# Recognizing a mixed surface on an ACT domain protein

A surface that places greasy side chains beside charged ones poses a double problem: a binder must cover the nonpolar patches while supplying partners for the polar groups it takes away from water. The target here, an ACT domain-containing protein from Actinomycetota, presents such a surface across its strands and neighbouring loops. The binder is an antibody Fv.

Target: MKVKQLTVFLENRSGRLAEVADILGRADINIRGFSTTEAAEYGILRLILTDPERARALLHDAGFTTHFSEVLCVKVEDVPGGLAGVLAQLAGAGVSIDYLYSISFWNICFAVRDIDRAVDLLKDEVTLLTDEEVRGL

Starting Fv: VH: QVQLQESGPGLVKPSETLSLTCAVSGHSISENDILGWIRQPPGRGLEWIGSILFFGPARTNPSLKSRATISVDTSKNQFSLKLNSVTAADTAVYYCARHTLQRPGFQYWGQGTLVTVSS VL: DIQLTQSPSFLSASVGDRVTIICRASQGISNKLAWYQQKPGKAPKLLIYAASNLQSGVPSRFSGSGSGTEFTLTISSLQPEDFATYYCQQNKDLPLTFGQGTKVEIK

Structure prediction before any mutation:
């Protein structure tokens, strides 16, 4: 019930994001979802992918610094209040969210504190996708 | 309750290496943490030394001319500063600090440690 | 490097006064500015991030405004615990830089 996220560190230059997308596209690796974040020190690209292990190898060979981490991916109903309901469940369980972003088919990835505890608290309250399910979207 | 605590020698001789460690408690260092070193000479303003995101490359102030090295030790939940070839101009209170990618501005600071560079 | 210049460098005020501190950047930094309070012997404390967002736990008498090259920290009614040195800091580009500080003292 934990999903593998690939983080790619970008210098603050235009074109580096496009380069990553091109490398993945040429390798037939689908992007299930992504998020970008910038701080003065770094540009950060977060990716949910069909083949994250191969993506890391390709990006490493292209000179990018990368890192795997784990996130929760929660199914959200595409109706008014769907996201609010899921956020209320996470809040009610006391799950602390570091960041979140949407991925394909109205699923939401959450980076949370103490992810193993969060899985135990949420597995019967929300629909958590497995890594295999996210890859097969 | 995230807490940061600096440690290291308070006195360093000229030309030697200043070495400090910041212990992080109440939080495991993660890929969302940008960990920084900032210094303040006595009675003066603040100077950013550098930052590091966990597995990212370190970024250091060019004014330090590659003398500064920042590293992370995940097994100890710590990060460190080494500053080579110090002079009296490096005498300062040294702070470790933390901000996140989503919220710039150093929200968490250590208490600071004075390092004096003197013969 | 982006230079930040604070004005005034020194300010004498009474409890209850409205205090305004200005930070001017040498080039546009959008809203990438933070404000800190520092008391003697203590680490800086974050007050405002992204020019205008109040940090959790900071009293509502503190507010920030501005964008681009000019930014303002306002204390609407100065309290005894607000006598400190205030710093602005830009986080638009490296190296990260701080203003020279504004010391607020009791009149």
């Amino acid at each position: 019930m934990k999903v593998k996220q690939l983080t790619v560190f970008l210098e603050n230059r235009s074109g580096r994001l496009a380069e990553v997308a091109d490398i993945l596209g040429r390798a037939d690796i689908n992007i299930r979802g992504f998020s970008t974040t910038e701080a003065a020190e770094y540009g950060i690209l977060r990716l949910i992918l069909t083949d994250p292990e191969r993506a890391r190898a390709l990006l490493h060979d292209a000179g990018f610094t990368t890192h795997f981490s784990e996130v929760l991916c929660v199914k959200v109903e595409d109706v008014p209040g769907g996201l609010a309901g899921v956020l209320a469940q996470l809040a009610g369980a006391g799950v602390s969210i570091d960041y979140l972003y949407s991925i394909s088919f109205w699923n939401i990835c959450f980076a949370v504190r103490d992810i193993d505890r969060a899985v135990d608290l949420l597995k019967d309250e929300v629909t958590l996708l497995t890594d295999e399910e996210v890859r097969g979207l | 309750q995230v807490q940061l605590q600096e440690s290291g020698p308070g006195l360093v001789k000229p030309s030697e290496t200043l070495s400090l460690t910041c212990a992080v408690s109440g939080h495991s260092i993660s890929e969302n943490d940008i960990l920084g070193w900032i210094r303040q000479p006595p009675g003066r303003g603040l100077e950013w030394i550098g930052s590091i995101l966990f597995f990212g490359p370190a970024r250091t102030n060019p004014s330090l001319k590659s003398r500064a090295t920042i590293s992370v030790d995940t097994s100890k939940n710590q990060f460190s500063l080494k500053l080579n070839s110090v002079t009296a101009a490096d005498t300062a209170v040294y702070y470790c600090a933390r901000h996140t990618l989503q919220r710039p501005g150093f929200q968490y600071w250590g208490q600071g440690t004075l390092v004096t560079v003197s013969s | 490097d982006i230079q930040l210049t604070q004005s005034p460098s020194f300010l004498s005020a009474s409890v209850g006064d409205r205090v305004t501190i200005i930070c001017r950047a040498s080039q546009g930094i959008s809203n990438k500015l933070a404000w800190y309070q520092q008391k003697p012997g203590k680490a800086p404390k974050l007050l405002i991030y992204a020019a205008s967002n109040l940090q959790s736990g900071v009293p509502s008498r503190f507010s920030g405004s501005g964008s681009g090259t000019e930014f303002t920290l306002t204390i609407s009614s100065l309290q005894p615990e607000d006598f400190a040195t205030y710093y602005c800091q830009q986080n638009k580009d490296l190296p990260l830089t701080f203003g020279q500080g504004t010391k607020v003292e009791i009149k």

All structures and binding outcomes here are computational predictions, and none has been measured. Numbering runs sequentially along each chain, without an antibody numbering scheme. Binder residues are marked heavy or light, and unmarked residues belong to the target. Each variant is compared with the parent, the best design up to that point.

## Heavy His27Leu and Phe54Leu

Heavy His27, in CDR-H1, grazes target Arg113, while heavy Phe54, in CDR-H2, grazes His67. With leucine at both positions, the variant comes out ahead in the prediction and becomes the parent.

Heavy Leu27 packs against Arg113, which also gains hydrogen bonds to heavy Ser30 and the heavy Ser28 backbone. Heavy Leu54 only brushes Phe9, and heavy Glu31 switches a hydrogen bond from Tyr99 to His67. Closer engagement of Arg113 may explain the gain, but neither substitution can be credited alone.

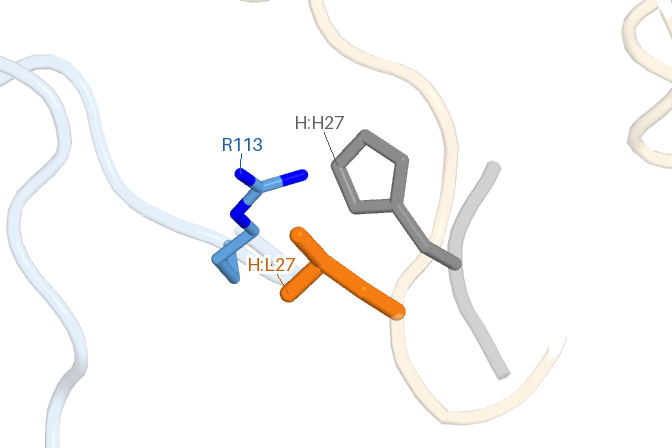
Heavy His27Leu beside Arg113, with the old side chain gray, the new one orange and target residues blue. Throughout, dashed lines are the polar contacts of just the one model drawn; the text counts only contacts that most of the models share.

## Heavy Phe55Gly

Heavy Phe55 rests against target His67. When glycine replaces it, the modelled interaction gets stronger, and the substitution is carried forward.

The glycine lies lightly against Phe9, Thr65, Thr66 and His67. Heavy Glu31 gives up hydrogen bonds to His67 and Ser69, forms a salt bridge with Arg46, and packs and hydrogen-bonds with Tyr99. Removing the ring probably lets the neighbouring loops settle more favorably.

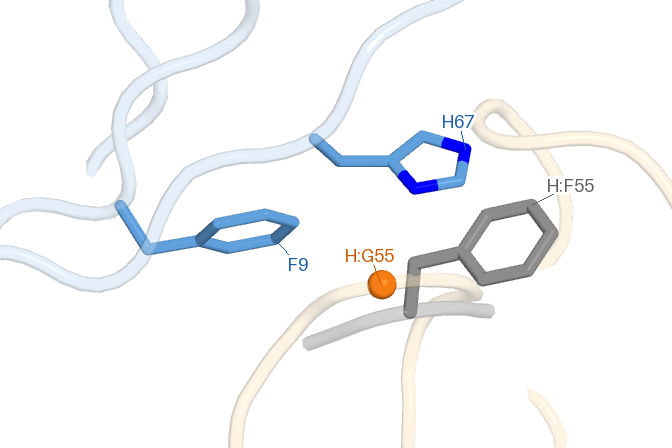
Heavy Phe55Gly near target Phe9 and His67.

## Heavy Leu53Phe

Heavy Leu53 sits on the hydrophobic patch of Phe9, Tyr42 and Ile44, with a backbone hydrogen bond to Tyr42. Phenylalanine here is expected to reduce affinity, so leucine stays.

The ring keeps the same partners, and the contacts do not explain the loss. A broad, rigid side chain may simply fit less well.

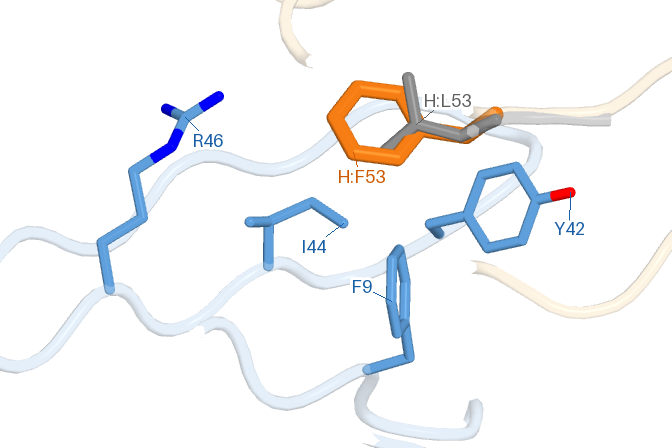
Heavy Leu53Phe among target Phe9, Tyr42, Ile44 and Arg46.

## Heavy Ser28Phe and Glu31Thr

Heavy Ser28 binds Arg113 through its backbone, and heavy Glu31 engages Arg46 and Tyr99. Substituting both leaves predicted binding about the same, and the parent stands.

Heavy Phe28 preserves the backbone bond, while heavy Thr31 merely skims Arg46, His67, Ser69 and Tyr99. The salt bridge may be worth little once the cost of shedding water is paid, unless the phenylalanine offsets its loss.

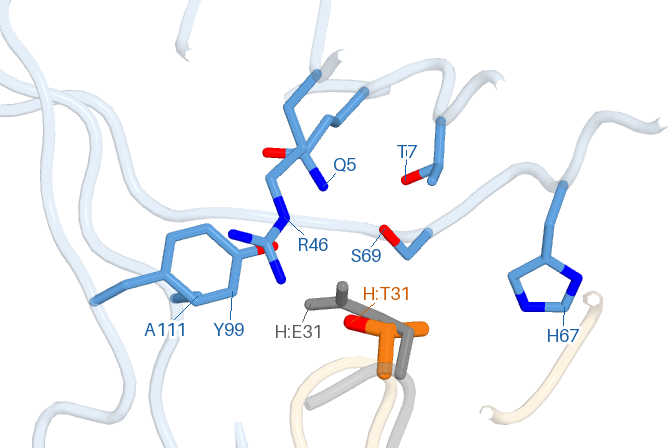
Heavy Glu31Thr near target Arg46, His67, Ser69 and Tyr99.

## Heavy Glu31Asp and Ile34Val

Heavy Glu31 pairs with Arg46 and contacts Tyr99, while heavy Ile34 packs against Glu41. Shortening each by one carbon is predicted to stabilize the complex, and this variant becomes the parent.

Heavy Asp31 hydrogen-bonds to Gln5, Ser69 and Tyr99, still packs on Tyr99, and trades the salt bridge for a backbone hydrogen bond to Arg46. Heavy Val34 stays against Glu41. The shorter acid plausibly suits this polar cluster, although the valine may contribute too.

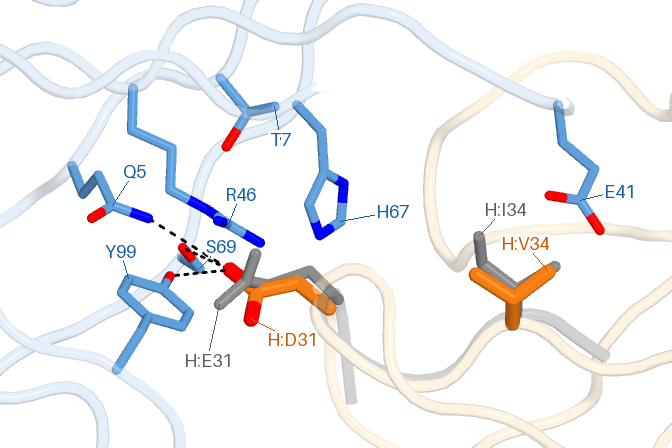
Heavy Glu31Asp and Ile34Val with target Gln5, Glu41, Arg46, Ser69 and Tyr99.

## Heavy Ala58Gly

Heavy Ala58 makes only glancing contact with Tyr42. Glycine makes no appreciable difference to the prediction and is not adopted. The contact remains marginal, suggesting that the methyl group does little.

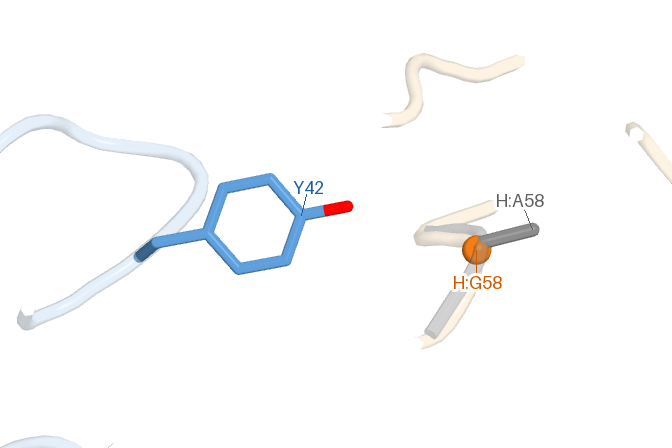
Heavy Ala58Gly beside target Tyr42.

## Heavy Gly56Arg

Heavy Gly56 lies at the fringe of Phe9, Tyr42 and Thr65. The arginine variant is expected to be a weaker binder and is set aside.

Arginine packs against both aromatic rings and hydrogen-bonds to Thr65, and some contacts appear elsewhere. However, heavy Ser30 loses its hydrogen bonds to Asp98 and Arg113, and heavy Asp31 loses Gln5. Accommodating the long side chain seems to pull CDR-H1 from its partners.

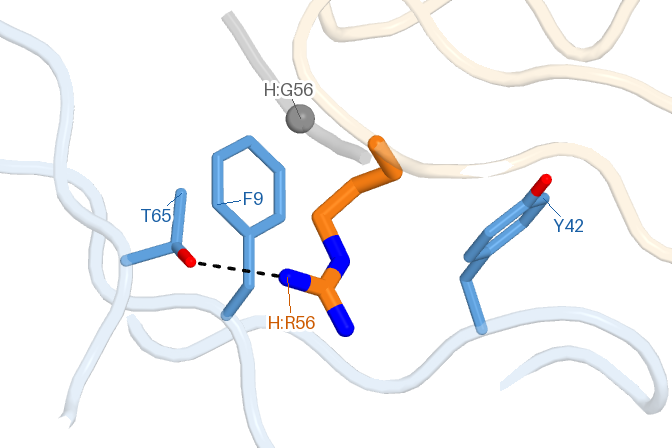
Heavy Gly56Arg against target Phe9, Tyr42 and Thr65.

## Heavy Asp31Glu and light Leu94Trp

Heavy Asp31 bonds to Gln5, Ser69, Tyr99 and Arg46, and light Leu94, in CDR-L3, covers Ala40 and Glu41. This variant comes out behind in the prediction, leaving the parent in place.

Light Trp94 keeps the packing and adds a bond between its backbone and that of Ala40. Heavy Glu31 recovers the Arg46 salt bridge but loses Gln5, Ser69 and Tyr99. This fits a preference for aspartate, though the bulky tryptophan could share responsibility.

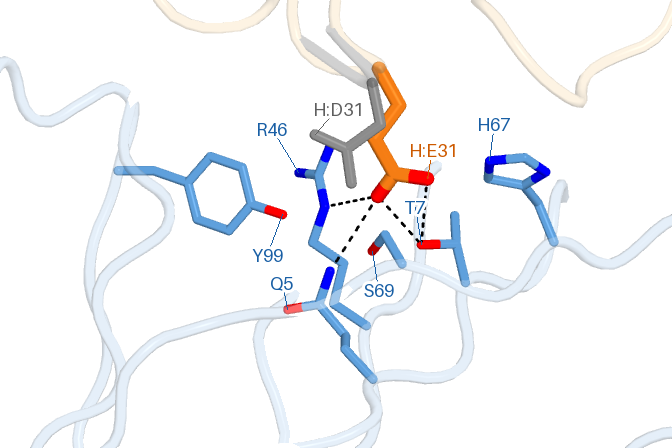
Heavy Asp31Glu among target Gln5, Arg46, Ser69 and Tyr99.

## Heavy Leu27Asp

Heavy Leu27 leans on Arg113. With aspartate in its place, predicted affinity is essentially unchanged, and leucine is retained. Aspartate keeps the packing and adds a salt bridge, whose attraction may just repay the cost of desolvating the charges.

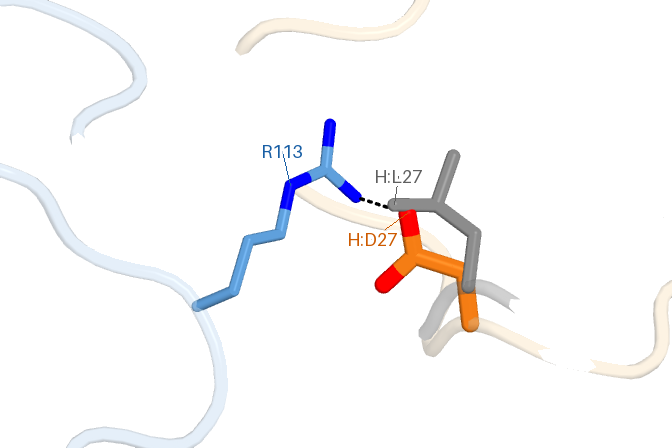
Heavy Leu27Asp beside target Arg113.

## Heavy Leu53Gln and Leu54Gln

Heavy Leu53 covers Phe9, Tyr42 and Ile44, and heavy Leu54 now packs against His67. With glutamine at both, the modelled interaction gets weaker, and the leucines remain.

Heavy Gln54 still meets His67, and heavy Gln53 keeps Phe9 and Tyr42 but loses Ile44. A polar amide is probably a poor cover for this patch, although the two effects are not separated.

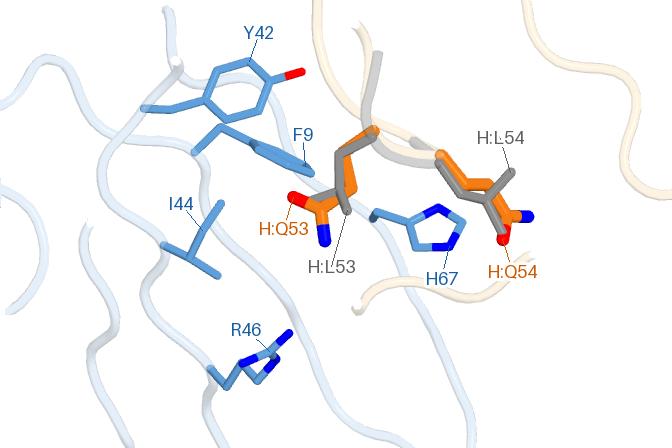
Heavy Leu53Gln and Leu54Gln with target Phe9, Tyr42, Ile44 and His67.

## Heavy Ala58Ser

Heavy Ala58, at the edge of Tyr42, is exchanged for serine. The variant draws level with the parent in the prediction and is not kept. Its hydroxyl finds no target partner, and the position appears indifferent among small residues.

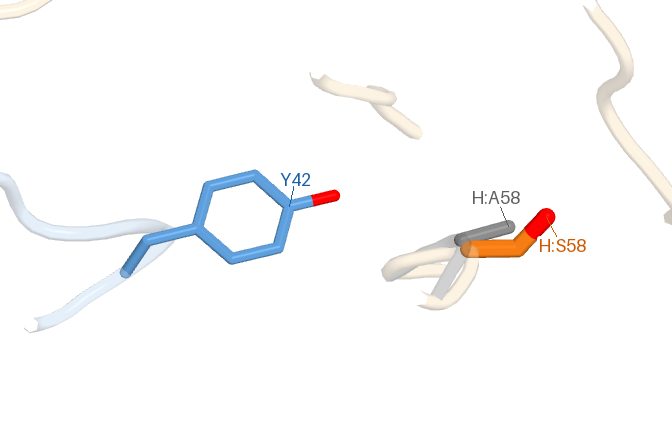
Heavy Ala58Ser beside target Tyr42.

## Heavy Ser51Gln and Arg98Lys

Heavy Ser51 packs and hydrogen-bonds with Glu41, while heavy Arg98, in CDR-H3, sits near the like charge of Arg113. Together the substitutions are predicted to destabilize the complex, and both are dropped.

Lysine leaves the like charges close. Glutamine still bonds to Glu41, but that residue loses its packing with heavy positions 51 and 34 and its bond to heavy His99. Heavy Leu53 also loses its backbone bond to Tyr42, while heavy Arg59 gains a salt bridge with Glu11. Crowding around Glu41 is a plausible cause.

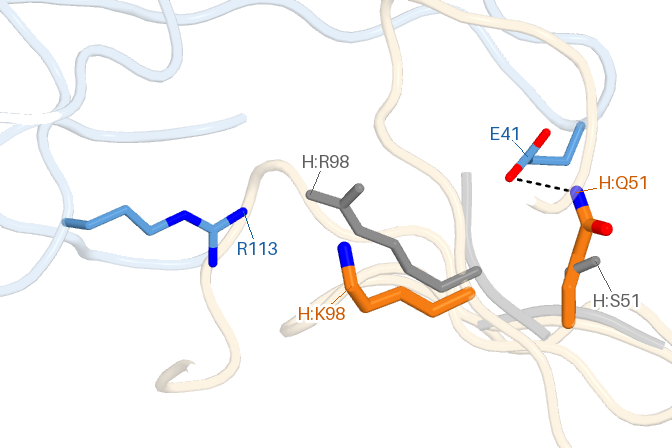
Heavy Ser51Gln and Arg98Lys with target Glu41 and Arg113.

## Heavy Ser30Asn and Leu53Met

Heavy Ser30 hydrogen-bonds to Asp98 and Arg113, and heavy Leu53 occupies the hydrophobic patch. Expected affinity holds about steady with both replaced, so the parent continues.

Asparagine preserves the bonds and adds packing against Arg113. Methionine reaches all of leucine's partners, presumably because it is nonpolar and flexible enough to adapt.

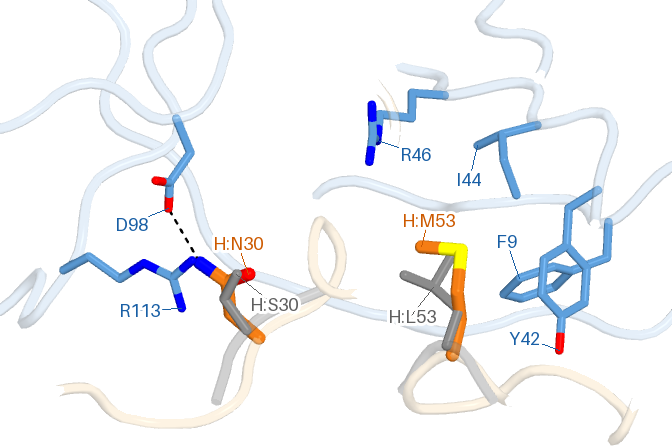
Heavy Leu53Met and Ser30Asn with target Phe9, Tyr42, Ile44, Asp98 and Arg113.

## Heavy Ser28Thr

Heavy Ser28 reaches Arg113 through its main chain. Threonine is predicted to bind about equally well and is not taken up. The backbone bond persists, as with phenylalanine, so side-chain identity seems to matter little.

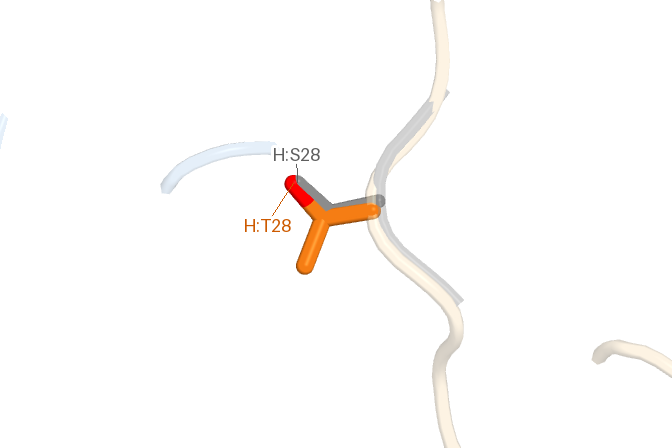
Heavy Ser28Thr, with no target residue close enough to be drawn.

## Heavy Gly55Phe and Gln102Glu

Heavy Gly55 skirts Phe9, His67 and their neighbours, and heavy Gln102 brushes Thr37, Arg46, Asp98 and Tyr99. The pair is expected to reduce affinity and goes no further.

Phenylalanine returns to His67 and glutamate packs against Thr37, but heavy Asp31 loses its hydrogen bonds to Gln5, Arg46 and Tyr99. This agrees with the earlier gain from removing the ring, though the added charge may also matter.

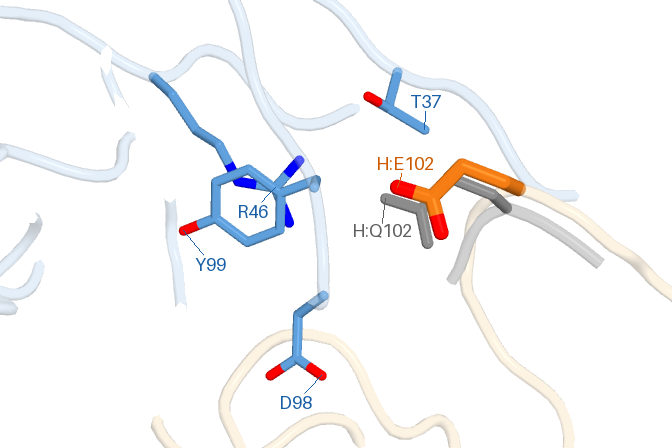
Heavy Gln102Glu near target Thr37, Arg46, Asp98 and Tyr99.

## Heavy Asn32Ser and Leu54Phe

Heavy Asn32 hydrogen-bonds to Arg46 and packs against Asp98 and Tyr99, while heavy Leu54 touches His67. The variant falls behind in the prediction, and the parent is kept.

Serine retains the packing but bonds to Asp98 instead of Arg46, and phenylalanine stays on His67. Heavy Asp31 loses its Gln5 bond and Tyr99 packing. Either substitution could be disturbing this polar network.

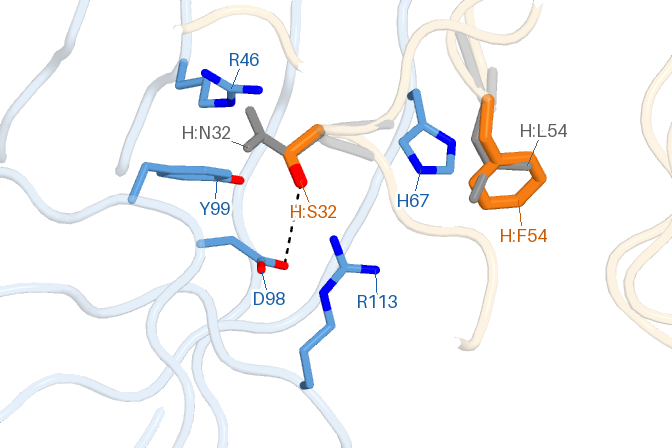
Heavy Asn32Ser and Leu54Phe with target Arg46, His67, Asp98 and Tyr99.

## Heavy Ile52Phe and Leu101Lys

Heavy Ile52 grazes Tyr42, and heavy Leu101, in CDR-H3, packs against Ile44. This variant is expected to be a much weaker binder and is discarded.

Phenylalanine remains peripheral, and lysine finds no stable target contact. Glu41 loses heavy Val34 and heavy His99, and His67 loses heavy Leu54. Placing a charge at a hydrophobic contact probably unsettles the interface, though the larger residue at heavy 52 could also distort CDR-H2.

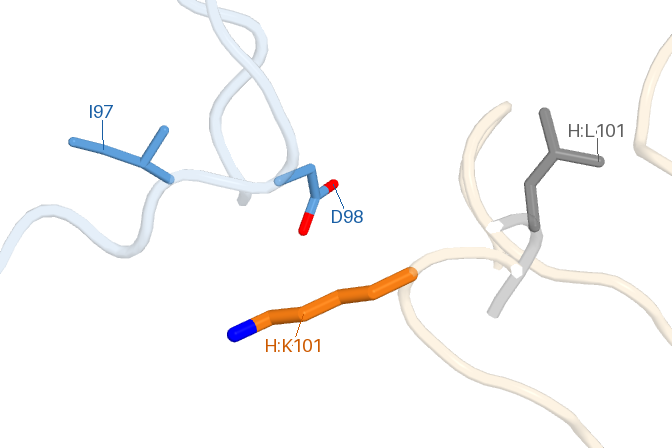
Heavy Leu101Lys near target Ile97 and Asp98, with the old binder laid onto the new pose.

## The resulting design

The best design carries heavy His27Leu, Glu31Asp, Ile34Val, Phe54Leu and Phe55Gly. It comes out far ahead of the starting Fv in the prediction, and its interface is modelled with confidence.

Final Fv: VH: QVQLQESGPGLVKPSETLSLTCAVSGLSISDNDVLGWIRQPPGRGLEWIGSILLGGPARTNPSLKSRATISVDTSKNQFSLKLNSVTAADTAVYYCARHTLQRPGFQYWGQGTLVTVSS VL: DIQLTQSPSFLSASVGDRVTIICRASQGISNKLAWYQQKPGKAPKLLIYAASNLQSGVPSRFSGSGSGTEFTLTISSLQPEDFATYYCQQNKDLPLTFGQGTKVEIK

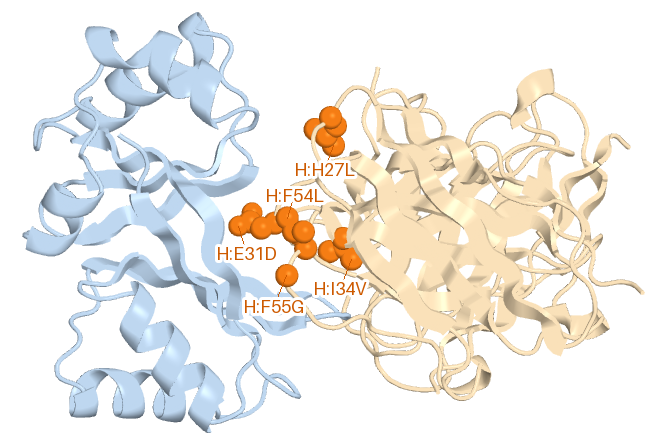
The final complex, with the target pale blue, the binder pale orange and side chains that differ from the start as orange spheres.

## What the target asks of a binder

The predictions favor aliphatic cover for Phe9, Tyr42 and Ile44: leucine or perhaps methionine at heavy 53, with leucine at heavy 101. Around Glu41 they favor retaining heavy Val34, Ser51, Arg59 and His99, together with light Leu94.

On the polar side, they favor short hydrogen-bonding residues: heavy Asp31 for Gln5, Ser69 and Tyr99, heavy Asn32 for Arg46, and serine or asparagine at heavy 30 for Asp98 and Arg113. Arg113 also pairs with heavy Asp33 and accepts either leucine or aspartate at heavy 27. Heavy 28 and 58 tolerate the alternatives tried.

The predictions favor leucine at heavy 54 and glycine at heavy 55 and 56. They argue against phenylalanine at heavy 53 or 55 and arginine at heavy 56 and, less certainly because those substitutions came in pairs, against polar residues on the hydrophobic patch or added bulk beside Glu41. A new salt bridge or extra packing is not enough in itself, especially when it costs hydrogen bonds elsewhere.